# Mutating an antibody against CutA

The target was the cation tolerance protein CutA from Betaproteobacteria.

Target sequence: MLFNRPKLIITTLPKNKCKLFIGELLNQRLIACANIIDNVQSMYWWKNKITTDSETIVMMKTTKKKIKGIKNFFLLNHPYETPELIVLNVHAEQKYLEWMIKETDNNG

Starting antibody Fv, with each chain numbered sequentially: VH: QVQLQQSGAELMKPGASVKISCKATGYSFTSNFIAWVKQRPGHGLEWIGEIMPNIGLTNYNEKFKGKATFTADTSSNTAYMQLSSLTSEDSAVYYCARERGRRDHTDYWGQGTTLTVSS VL: DIQMTQTTSSLSASLGDRVTISCRASQDLENNVNWYQQKPDGTVKLLIYYADDLASGVPSRFSGSGSGTDYSLTISNLEQEDIATYFCQQRYSELSTFGGGTKLEIK

This is the structural model for those sequences.
């Protein structure tokens, strides 16, 4: 089960491109599902100022096997210079884990 | 130096198709969206849609679905827009522009391509 | 579709003046508004993004303001090179739309 361990990914995506990117991640079977959390205020330093943004947080459910593929997808395609990609180890109820594994199994 | 160089003016007949090119230099072509914009005299600017060149993801204004088709060639750093079944309403200046992902905006524009469709 | 309205289509001002160009949206845009300058030769340049962020290389006499449905571009100390048409754009939704433009002339 080491390659099939459940993972939760937290990232940000552009509000107006969020569904486009999530659709492609689903089509490639890189993720089982995503939850979109809109209207999030982010605060951070930018160009020597504390800056506030409105952002969209996306929580993606996937398996350990797919993490390298997701990292590569984001490195090559994410429009941000330094995209947020936080990977959490999680425990999933067995039937839910089986569904996650099924949905992230081989394209087609 | 970021540049978007568009193909030259086109004179076309109704019913034909045309392909406008947009060659990018001076930045990472594959990691940025390219937006396409139409400008008719008296109608202002109209967003046609966008393409992510690396994997070909596209987002079209519904008004232009079936009219415009975006492609990209990552080996030549060139984006393309094909317009099909041309009519006089397609006569316009067409722009490509680089779209930045954070706080989405188009920071560099091509010089424009004039398309004239006449009988 | 989100409509962007620039009610002033043409504006005449003197060198050194302070001018304000308005843009009203049909819904709250959460500051997802950009401003562009189109010179008479057709060249287009980004001035302001995200309502009030100044684009790289743009003179500080340009500024953006507003929130919700109401946004403005201000040009202080008007110069000859500011003769252009100014467009607002919303990037809130997957479909982007532009205002109708405001043409600025020096009298």
């Amino acid at each position: 089960m080491l390659f099939n361990r459940p993972k939760l990914i937290i990232t940000t995506l552009p509000k107006n491109k969020c569904k486009l990117f999530i659709g492609e991640l689903l089509n490639q079977r890189l993720i089982a599902c995503a939850n979109i959390i809109d209207n999030v205020q982010s605060m951070y330093w930018w160009k020597n100022k504390i800056t506030t943004d409105s952002e969209t947080i996306v929580m993606m459910k996937t398996t350990k096997k797919k993490i390298k593929g997701i990292k590569n997808f984001f490195l090559l395609n994410h429009p941000y210079e330094t995209p947020e990609l936080i990977v959490l180890n999680v425990h999933a109820e067995q039937k839910y884990l089986e569904w996650m594994i099924k949905e992230t199994d081989n394209n087609g | 130096q970021v540049q978007l160089q568009q193909s030259g003016a086109e004179l076309m007949k109704p019913g034909a198709s045309v392909k406008i090119s947009c060659k990018a230099t001076g930045y990472s072509f594959t990691s940025n969206f390219i937006a396409w914009v139409k400008q008719r005299p008296g109608h202002g600017l109209e967003w046609i849609g966008e393409i992510m060149p690396n994997i070909g993801l596209t987002n079209y204004n519904e008004k232009f679905k079936g009219k415009a088709t975006f492609t990209a060639d990552t080996s030549s750093n060139t984006a393309y827009m094909q317009l099909s079944s041309l009519t006089s309403e397609d006569s316009a200046v067409y722009y490509c522009a680089r779209e930045r992902g954070r706080r989405d905006h188009t920071d560099y524009w091509g010089q424009g391509t004039t398309l004239t469709v006449s009988s | 579709d989100i409509q962007m309205t620039q009610t002033t289509s043409s504006l005449s001002a003197s060198l050194g003046d302070r001018v304000t160009i308005s843009c009203r949206a049909s819904q709250d845009l959460e500051n997802n508004v950009n401003w562009y300058q189109q010179k008479p030769d057709g060249t287009v340049k980004l001035l302001i993004y995200y309502a009030d962020d100044l684009a790289s290389g743009v003179p500080s006499r340009f500024s953006g303001s507003g929130s919700g449905t109401d946004y403005s571009l201000t040009i202080s100390n008007l110069e000859q090179e500011d003769i252009a048409t100014y467009f607002c754009q919303q990037r809130y939704s997957e479909l982007s739309t532009f205002g109708g433009g405001t043409k600025l002339e020096i009298k």

All structures here were computed rather than measured, and each mutation's effect was judged by comparing predicted interfaces.

## 1. Heavy-chain M52L, light-chain N32H and S93E

With heavy-chain M52L and light-chain N32H and S93E, the binder was predicted to grip the target more tightly than the starting design did. In CDR-H2, Leu52 rested on target Asn77, as methionine had. In CDR-L1, His32 grazed target Ser54, where asparagine had made no lasting contact, while position 93 in CDR-L3 still only brushed target Asn16. These small shifts did not reveal which mutation helped. The mutant became the incumbent, the design on which further mutations were made.

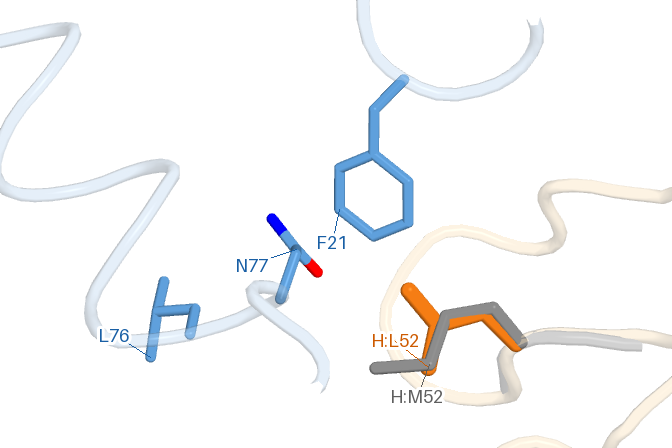
Heavy-chain M52L beside target Phe21, Leu76 and Asn77, with the old side chain gray, the new one orange and target residues blue. These views use one predicted model apiece and draw its polar contacts as dashes; the text follows the consensus of the predictions, so the two can differ.

## 2. Heavy-chain N59I, light-chain H32N and E94H

Heavy-chain N59I with light-chain H32N and E94H was a large predicted setback. In the incumbent, Asn59 of CDR-H2 lay against target Leu20, His32 grazed target Ser54, and Glu94 of CDR-L3 met target Asn16. The mutant could not be placed reliably on the target, so its contacts offered no explanation. It was discarded.

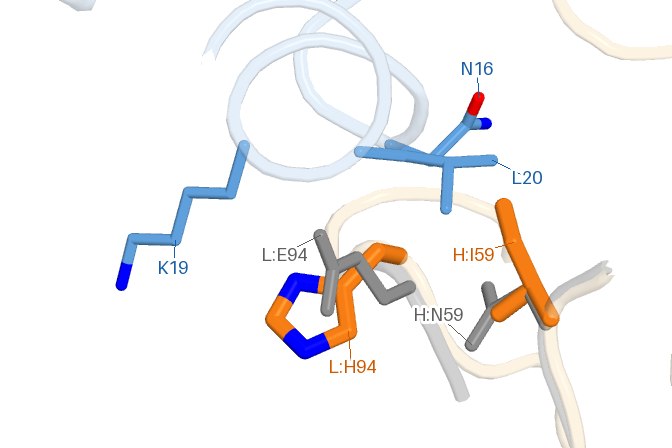
Light-chain E94H and heavy-chain N59I near target Asn16, Lys19 and Leu20, with the mutant laid onto the earlier design's pose.

## 3. Heavy-chain L57M

The heavy-chain L57M mutant was predicted to associate about as readily as the incumbent. Both side chains at this CDR-H2 position leaned on Leu20 and Glu24 of a target helix. Either medium-sized hydrophobic residue could apparently cover that surface. Leucine stayed.

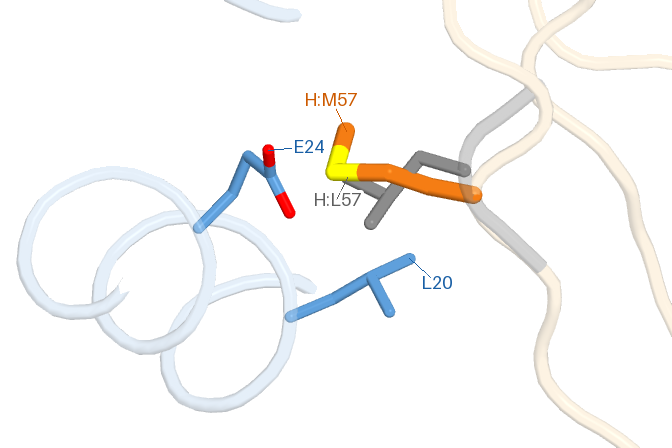
Heavy-chain L57M beside target Leu20 and Glu24.

## 4. Light-chain E30Y

Once light-chain E30Y was made, the binder was expected to hold the target more tightly than the incumbent did. Glu30 in CDR-L1 had packed against target Asn39 and hydrogen-bonded to target Ser54. Tyrosine kept the packing and gave up the bond. A broad aromatic ring may suit this strand surface better than a carboxylate, which is costly to strip of water. This mutant became the incumbent.

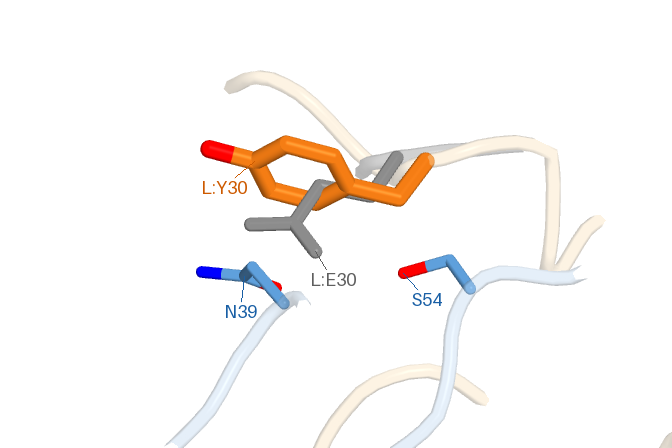
Light-chain E30Y beside target Asn39 and Ser54.

## 5. Heavy-chain G101K, light-chain R91S

Heavy-chain G101K with light-chain R91S amounted to a predicted setback. Gly101 in CDR-H3 had only skimmed target Pro14, Pro79 and Tyr80. Lysine pressed against target Pro79 and Glu81, while heavy-chain Arg102 lost its salt bridge to target Glu55 and its packing on target Tyr80. In CDR-L3, Ser91 kept arginine's backbone hydrogen bond to target Asn16, but not its packing there. Disturbance of CDR-H3 was a plausible cause, though the pair could not be separated here. Neither was kept.

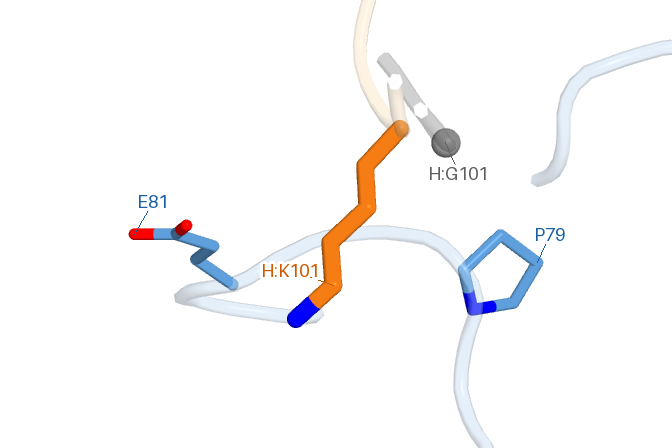
Heavy-chain G101K beside target Pro79 and Glu81.

## 6. Heavy-chain G101K, H105E and D107G

The mutant carrying heavy-chain G101K, H105E and D107G, all in CDR-H3, was computed to associate as readily as the incumbent. Lys101 lay against target Glu81. Glu105 formed a salt bridge with target Lys47, where histidine had had no stable partner, and position 107 stayed clear of the target. The new charge pair may have offset a cost of the lysine. The incumbent stood.

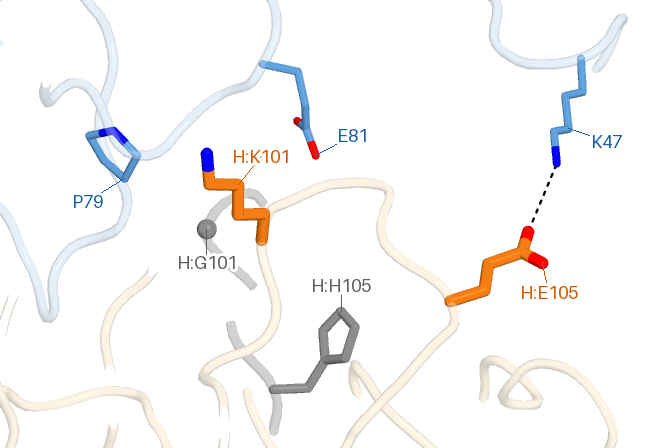
Heavy-chain G101K and H105E near target Lys47, Pro79 and Glu81.

## 7. Heavy-chain R102K, light-chain Y50H and E93Q

With heavy-chain R102K and light-chain Y50H and E93Q, the predicted grip was about as tight as the incumbent's. Lys102 preserved arginine's contacts with target Glu55 and Tyr80, and also lay along target Tyr44 and Trp46. Either long, positive side chain seemed to suit this acidic and aromatic patch. In CDR-L2, His50 still packed on target Asp53 and now hydrogen-bonded to it, replacing tyrosine's bond to the target's Ser54 backbone. Gln93, like glutamate, hardly reached target Asn16. None was carried forward.

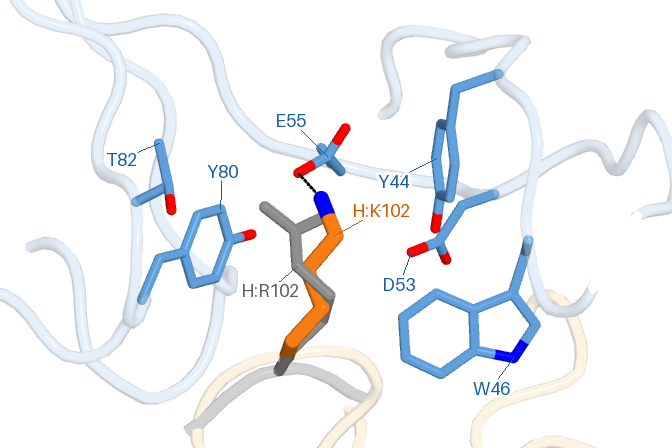
Heavy-chain R102K among target Tyr44, Trp46, Asp53, Glu55, Tyr80 and Thr82.

## 8. Heavy-chain L52G, light-chain Y92F

Heavy-chain L52G with light-chain Y92F was a neutral change in the prediction. Glycine gave up leucine's contact with target Asn77, and heavy-chain Asn54 switched its hydrogen bond from that residue to the backbone of target Leu76. In CDR-L3, Phe92 still rested on target Lys15 but lacked the hydroxyl that had bonded to target Asn39. The lost contacts appeared dispensable, at least in this combination. The incumbent was retained.

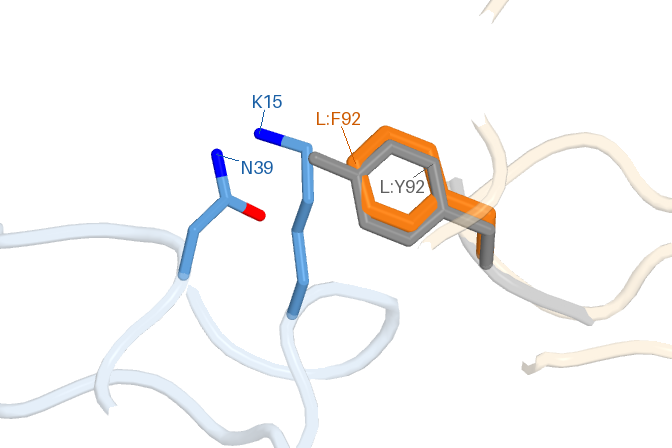
Light-chain Y92F beside target Lys15 and Asn39.

## 9. Heavy-chain N54S and G101F

The heavy-chain N54S and G101F mutant was predicted to associate no more or less readily than the incumbent. Ser54 in CDR-H2 preserved asparagine's hydrogen bond to target Asn77. Phe101 reached far beyond glycine, nestling among target Leu13, Pro14, Lys17, Phe21 and His78, but heavy-chain Arg102 lost its salt bridge to target Glu55. There was evidently room for a ring, though its packing may have been paid for elsewhere in the loop. Neither mutation was adopted.

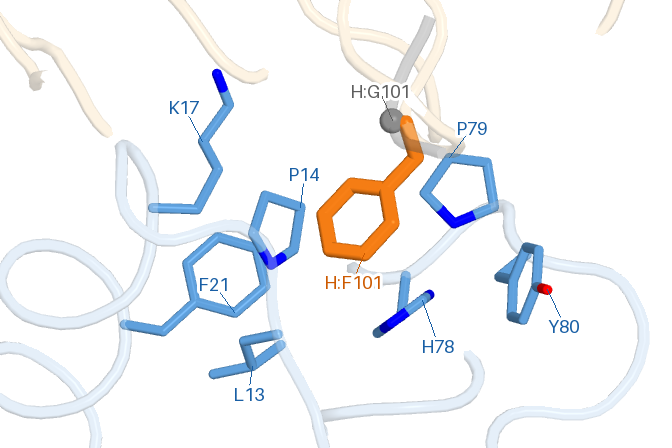
Heavy-chain G101F among target Leu13, Pro14, Lys17, Phe21, His78, Pro79 and Tyr80.

## 10. Heavy-chain F33W, light-chain R91S

Once heavy-chain F33W and light-chain R91S were made, the binder was predicted to grip more tightly than the incumbent. Trp33 in CDR-H1 covered target Lys17 and Leu20, as phenylalanine had, but with a larger ring. Ser91 kept the backbone hydrogen bond to target Asn16 and removed a positive charge from beside target Lys17. Elsewhere, target Lys47 gained a hydrogen bond from light-chain Tyr49 and a salt bridge with light-chain Asp53.

Fuller packing and less repulsion were both plausible causes. R91S had also been part of mutant 5, so it did not ensure a gain, and neither mutation was tested alone. Both entered the new incumbent.

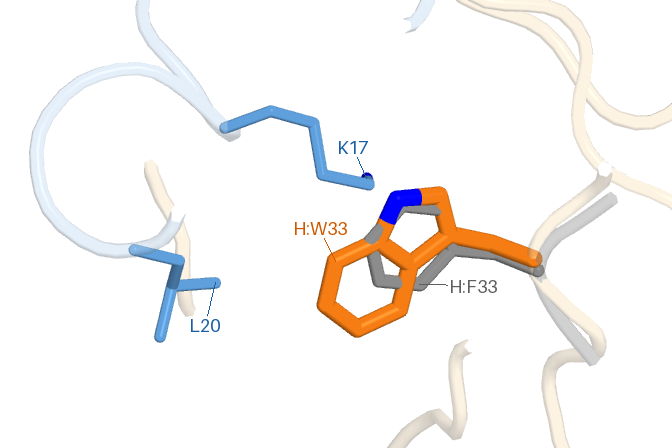
Heavy-chain F33W beside target Lys17 and Leu20.

## 11. Heavy-chain S31T

Heavy-chain S31T was computed to be a neutral change. Serine at this CDR-H1 position had grazed target Leu76, and threonine, with its extra methyl group, packed against it. That added surface was probably too small to matter. Serine stayed.

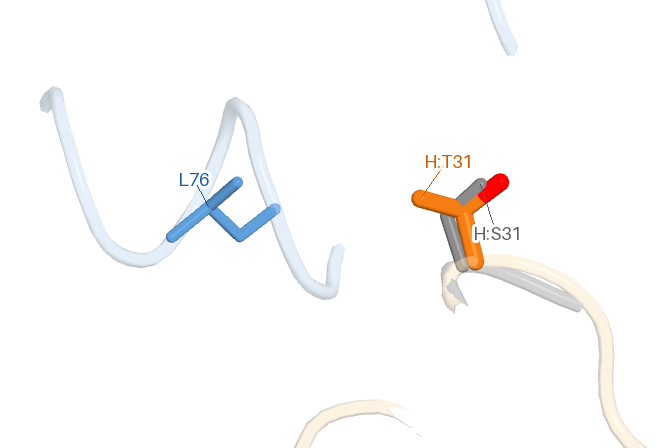
Heavy-chain S31T beside target Leu76.

## 12. Light-chain Y49Q

The light-chain Y49Q mutant was expected to associate less readily than the incumbent. Tyr49, a framework residue, had hydrogen-bonded to target Lys47. Glutamine made no lasting contact, and heavy-chain Arg102 also came away from target Trp46. Glutamine can form hydrogen bonds too, but it is shorter and more flexible, so tyrosine's reach and rigidity probably mattered. Tyrosine was kept.

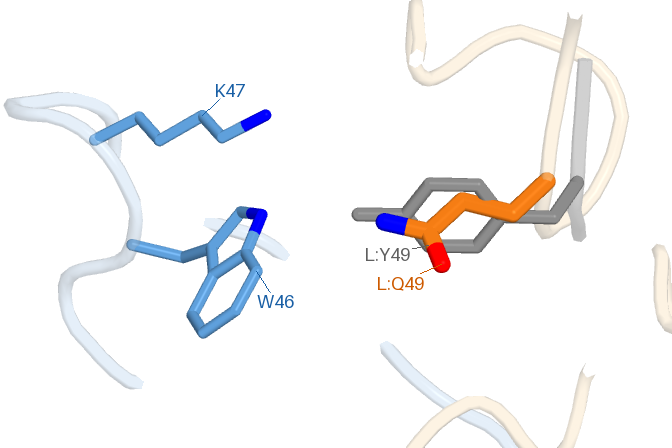
Light-chain Y49Q near target Trp46 and Lys47.

## 13. Heavy-chain G101K

With heavy-chain G101K alone, the predicted grip was far looser than the incumbent's. Lysine packed on target Pro79, which glycine had only skimmed. Heavy-chain Arg102 traded its salt bridge with target Glu55 for one with target Asp53, heavy-chain Trp33 left target Leu20, and light-chain Asp53 parted from target Lys47. This isolated lysine as harmful in this background. Since phenylalanine had been tolerated in mutant 9, charge or shape was a likelier cause than bulk alone. The mutation was rejected.

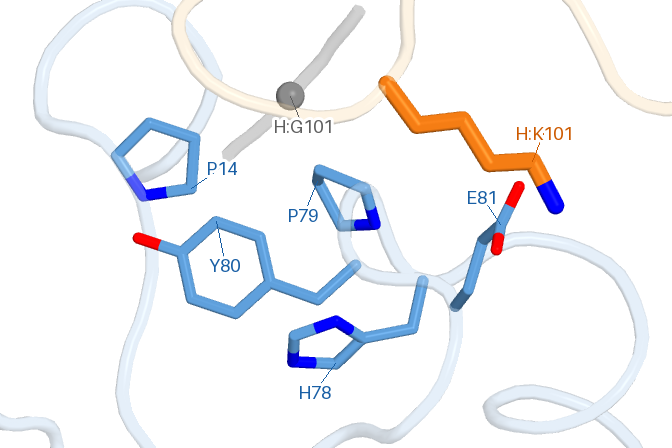
Heavy-chain G101K near target Pro14, His78, Pro79, Tyr80 and Glu81.

## 14. Heavy-chain E99I and G101K

Heavy-chain E99I with G101K came out as a large predicted setback. Glu99 in CDR-H3 had formed a salt bridge with target Lys17, which isoleucine scarcely touched, although heavy-chain Asp104 took up a bridge to it. Lys101 lay along target Pro79, Tyr80 and Glu81, while heavy-chain Arg100 and Arg102 lost their bridges to target Glu81 and Glu55, respectively. G101K alone had already been very costly, so the share due to E99I was unclear. The incumbent stood.

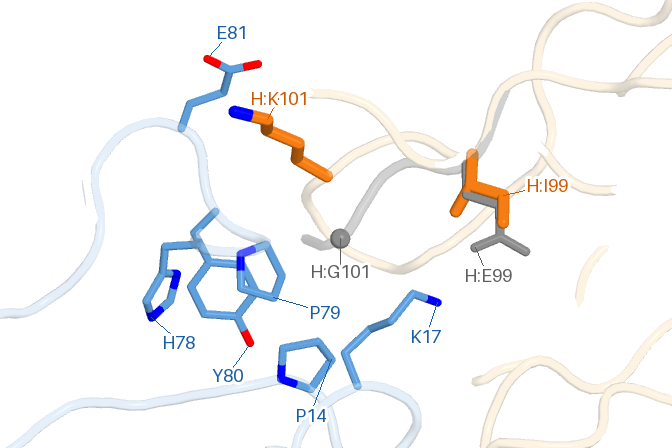
Heavy-chain G101K and E99I near target Pro14, Lys17, His78, Pro79, Tyr80 and Glu81.

## 15. Heavy-chain N54S and G101K, light-chain H32N

The mutant combining heavy-chain N54S and G101K with light-chain H32N was predicted to associate far less readily than the incumbent. Beforehand, Asn54 had bonded to target Asn77, Gly101 had skimmed the target's Pro79 loop, and His32 had packed on target Ser54 and bonded to its backbone. No trustworthy binding arrangement emerged for the mutant. The same had happened in mutant 2, which also carried H32N, hinting that histidine mattered without isolating it. All three mutations were dropped.

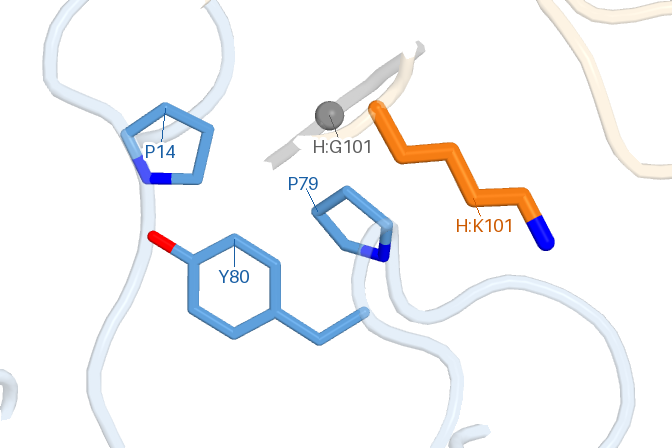
Heavy-chain G101K near target Pro14, Pro79 and Tyr80.

## 16. Heavy-chain G101K, light-chain A55E

Once heavy-chain G101K and light-chain A55E were made, the modelled grip was looser than the incumbent's. Lys101 pressed on target Pro79 and Tyr80. Heavy-chain Arg100 lost its bridge to target Glu81, and heavy-chain Arg103 lost its hydrogen bond to target Thr52 and its packing on target Asp53. Position 55 in CDR-L2 had no stable target contact as either residue, so the contacts did not explain why the loss was milder than with G101K alone. Neither mutation was kept.

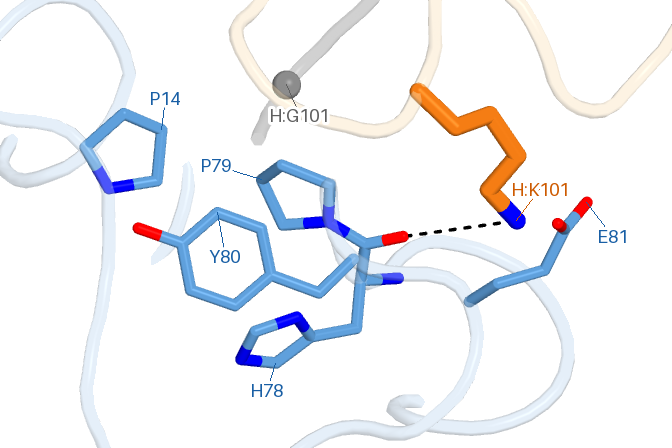
Heavy-chain G101K near target Pro14, His78, Pro79, Tyr80 and Glu81.

## The resulting design

Mutant 10 was the best overall, with a confidently modelled interface and far better predicted binding than the start. It carried heavy-chain F33W and M52L, and light-chain E30Y, N32H, R91S and S93E.

Final sequence: VH: QVQLQQSGAELMKPGASVKISCKATGYSFTSNWIAWVKQRPGHGLEWIGEILPNIGLTNYNEKFKGKATFTADTSSNTAYMQLSSLTSEDSAVYYCARERGRRDHTDYWGQGTTLTVSS VL: DIQMTQTTSSLSASLGDRVTISCRASQDLYNHVNWYQQKPDGTVKLLIYYADDLASGVPSRFSGSGSGTDYSLTISNLEQEDIATYFCQQSYEELSTFGGGTKLEIK

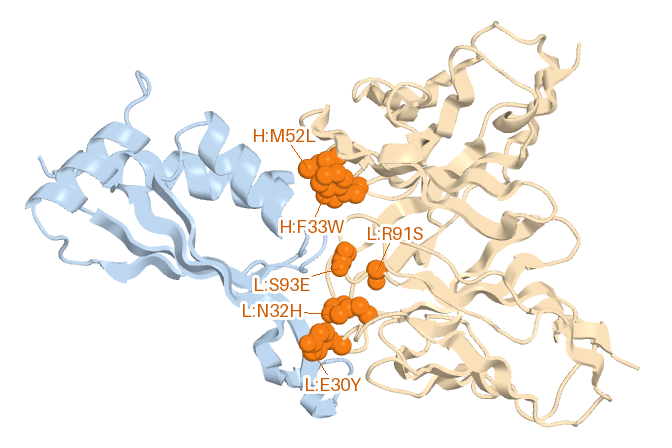
The whole final complex, with the target pale blue, the binder pale orange and side chains that differ from the start as orange spheres.

## What the target wanted

Around target Lys17, the predictions favored acidic partners, heavy-chain Glu50 and Glu99, and an aromatic cover at heavy-chain 33. Tryptophan there did best, paired with a small, neutral serine at light-chain 91. Target Leu20 accepted leucine or methionine at heavy-chain 57, and target Asn77 took a hydrogen bond from asparagine or serine at heavy-chain 54.

The acidic target residues Asp53, Glu55 and Glu81 were met by long, positive side chains at heavy-chain 100, 102 and 103. On the light chain, the predictions favored Tyr30 against target Asn39 and Tyr49 reaching target Lys47, the two retained choices best supported by single mutations. More tentatively, they favored light-chain His32 at target Ser54.

The predictions argued against glutamine at light-chain 49, against returning to asparagine at light-chain 32 in the combinations tried, and above all against lysine at heavy-chain 101. That lysine touched the target more than glycine did, yet no mutant carrying it was predicted to bind better than its incumbent.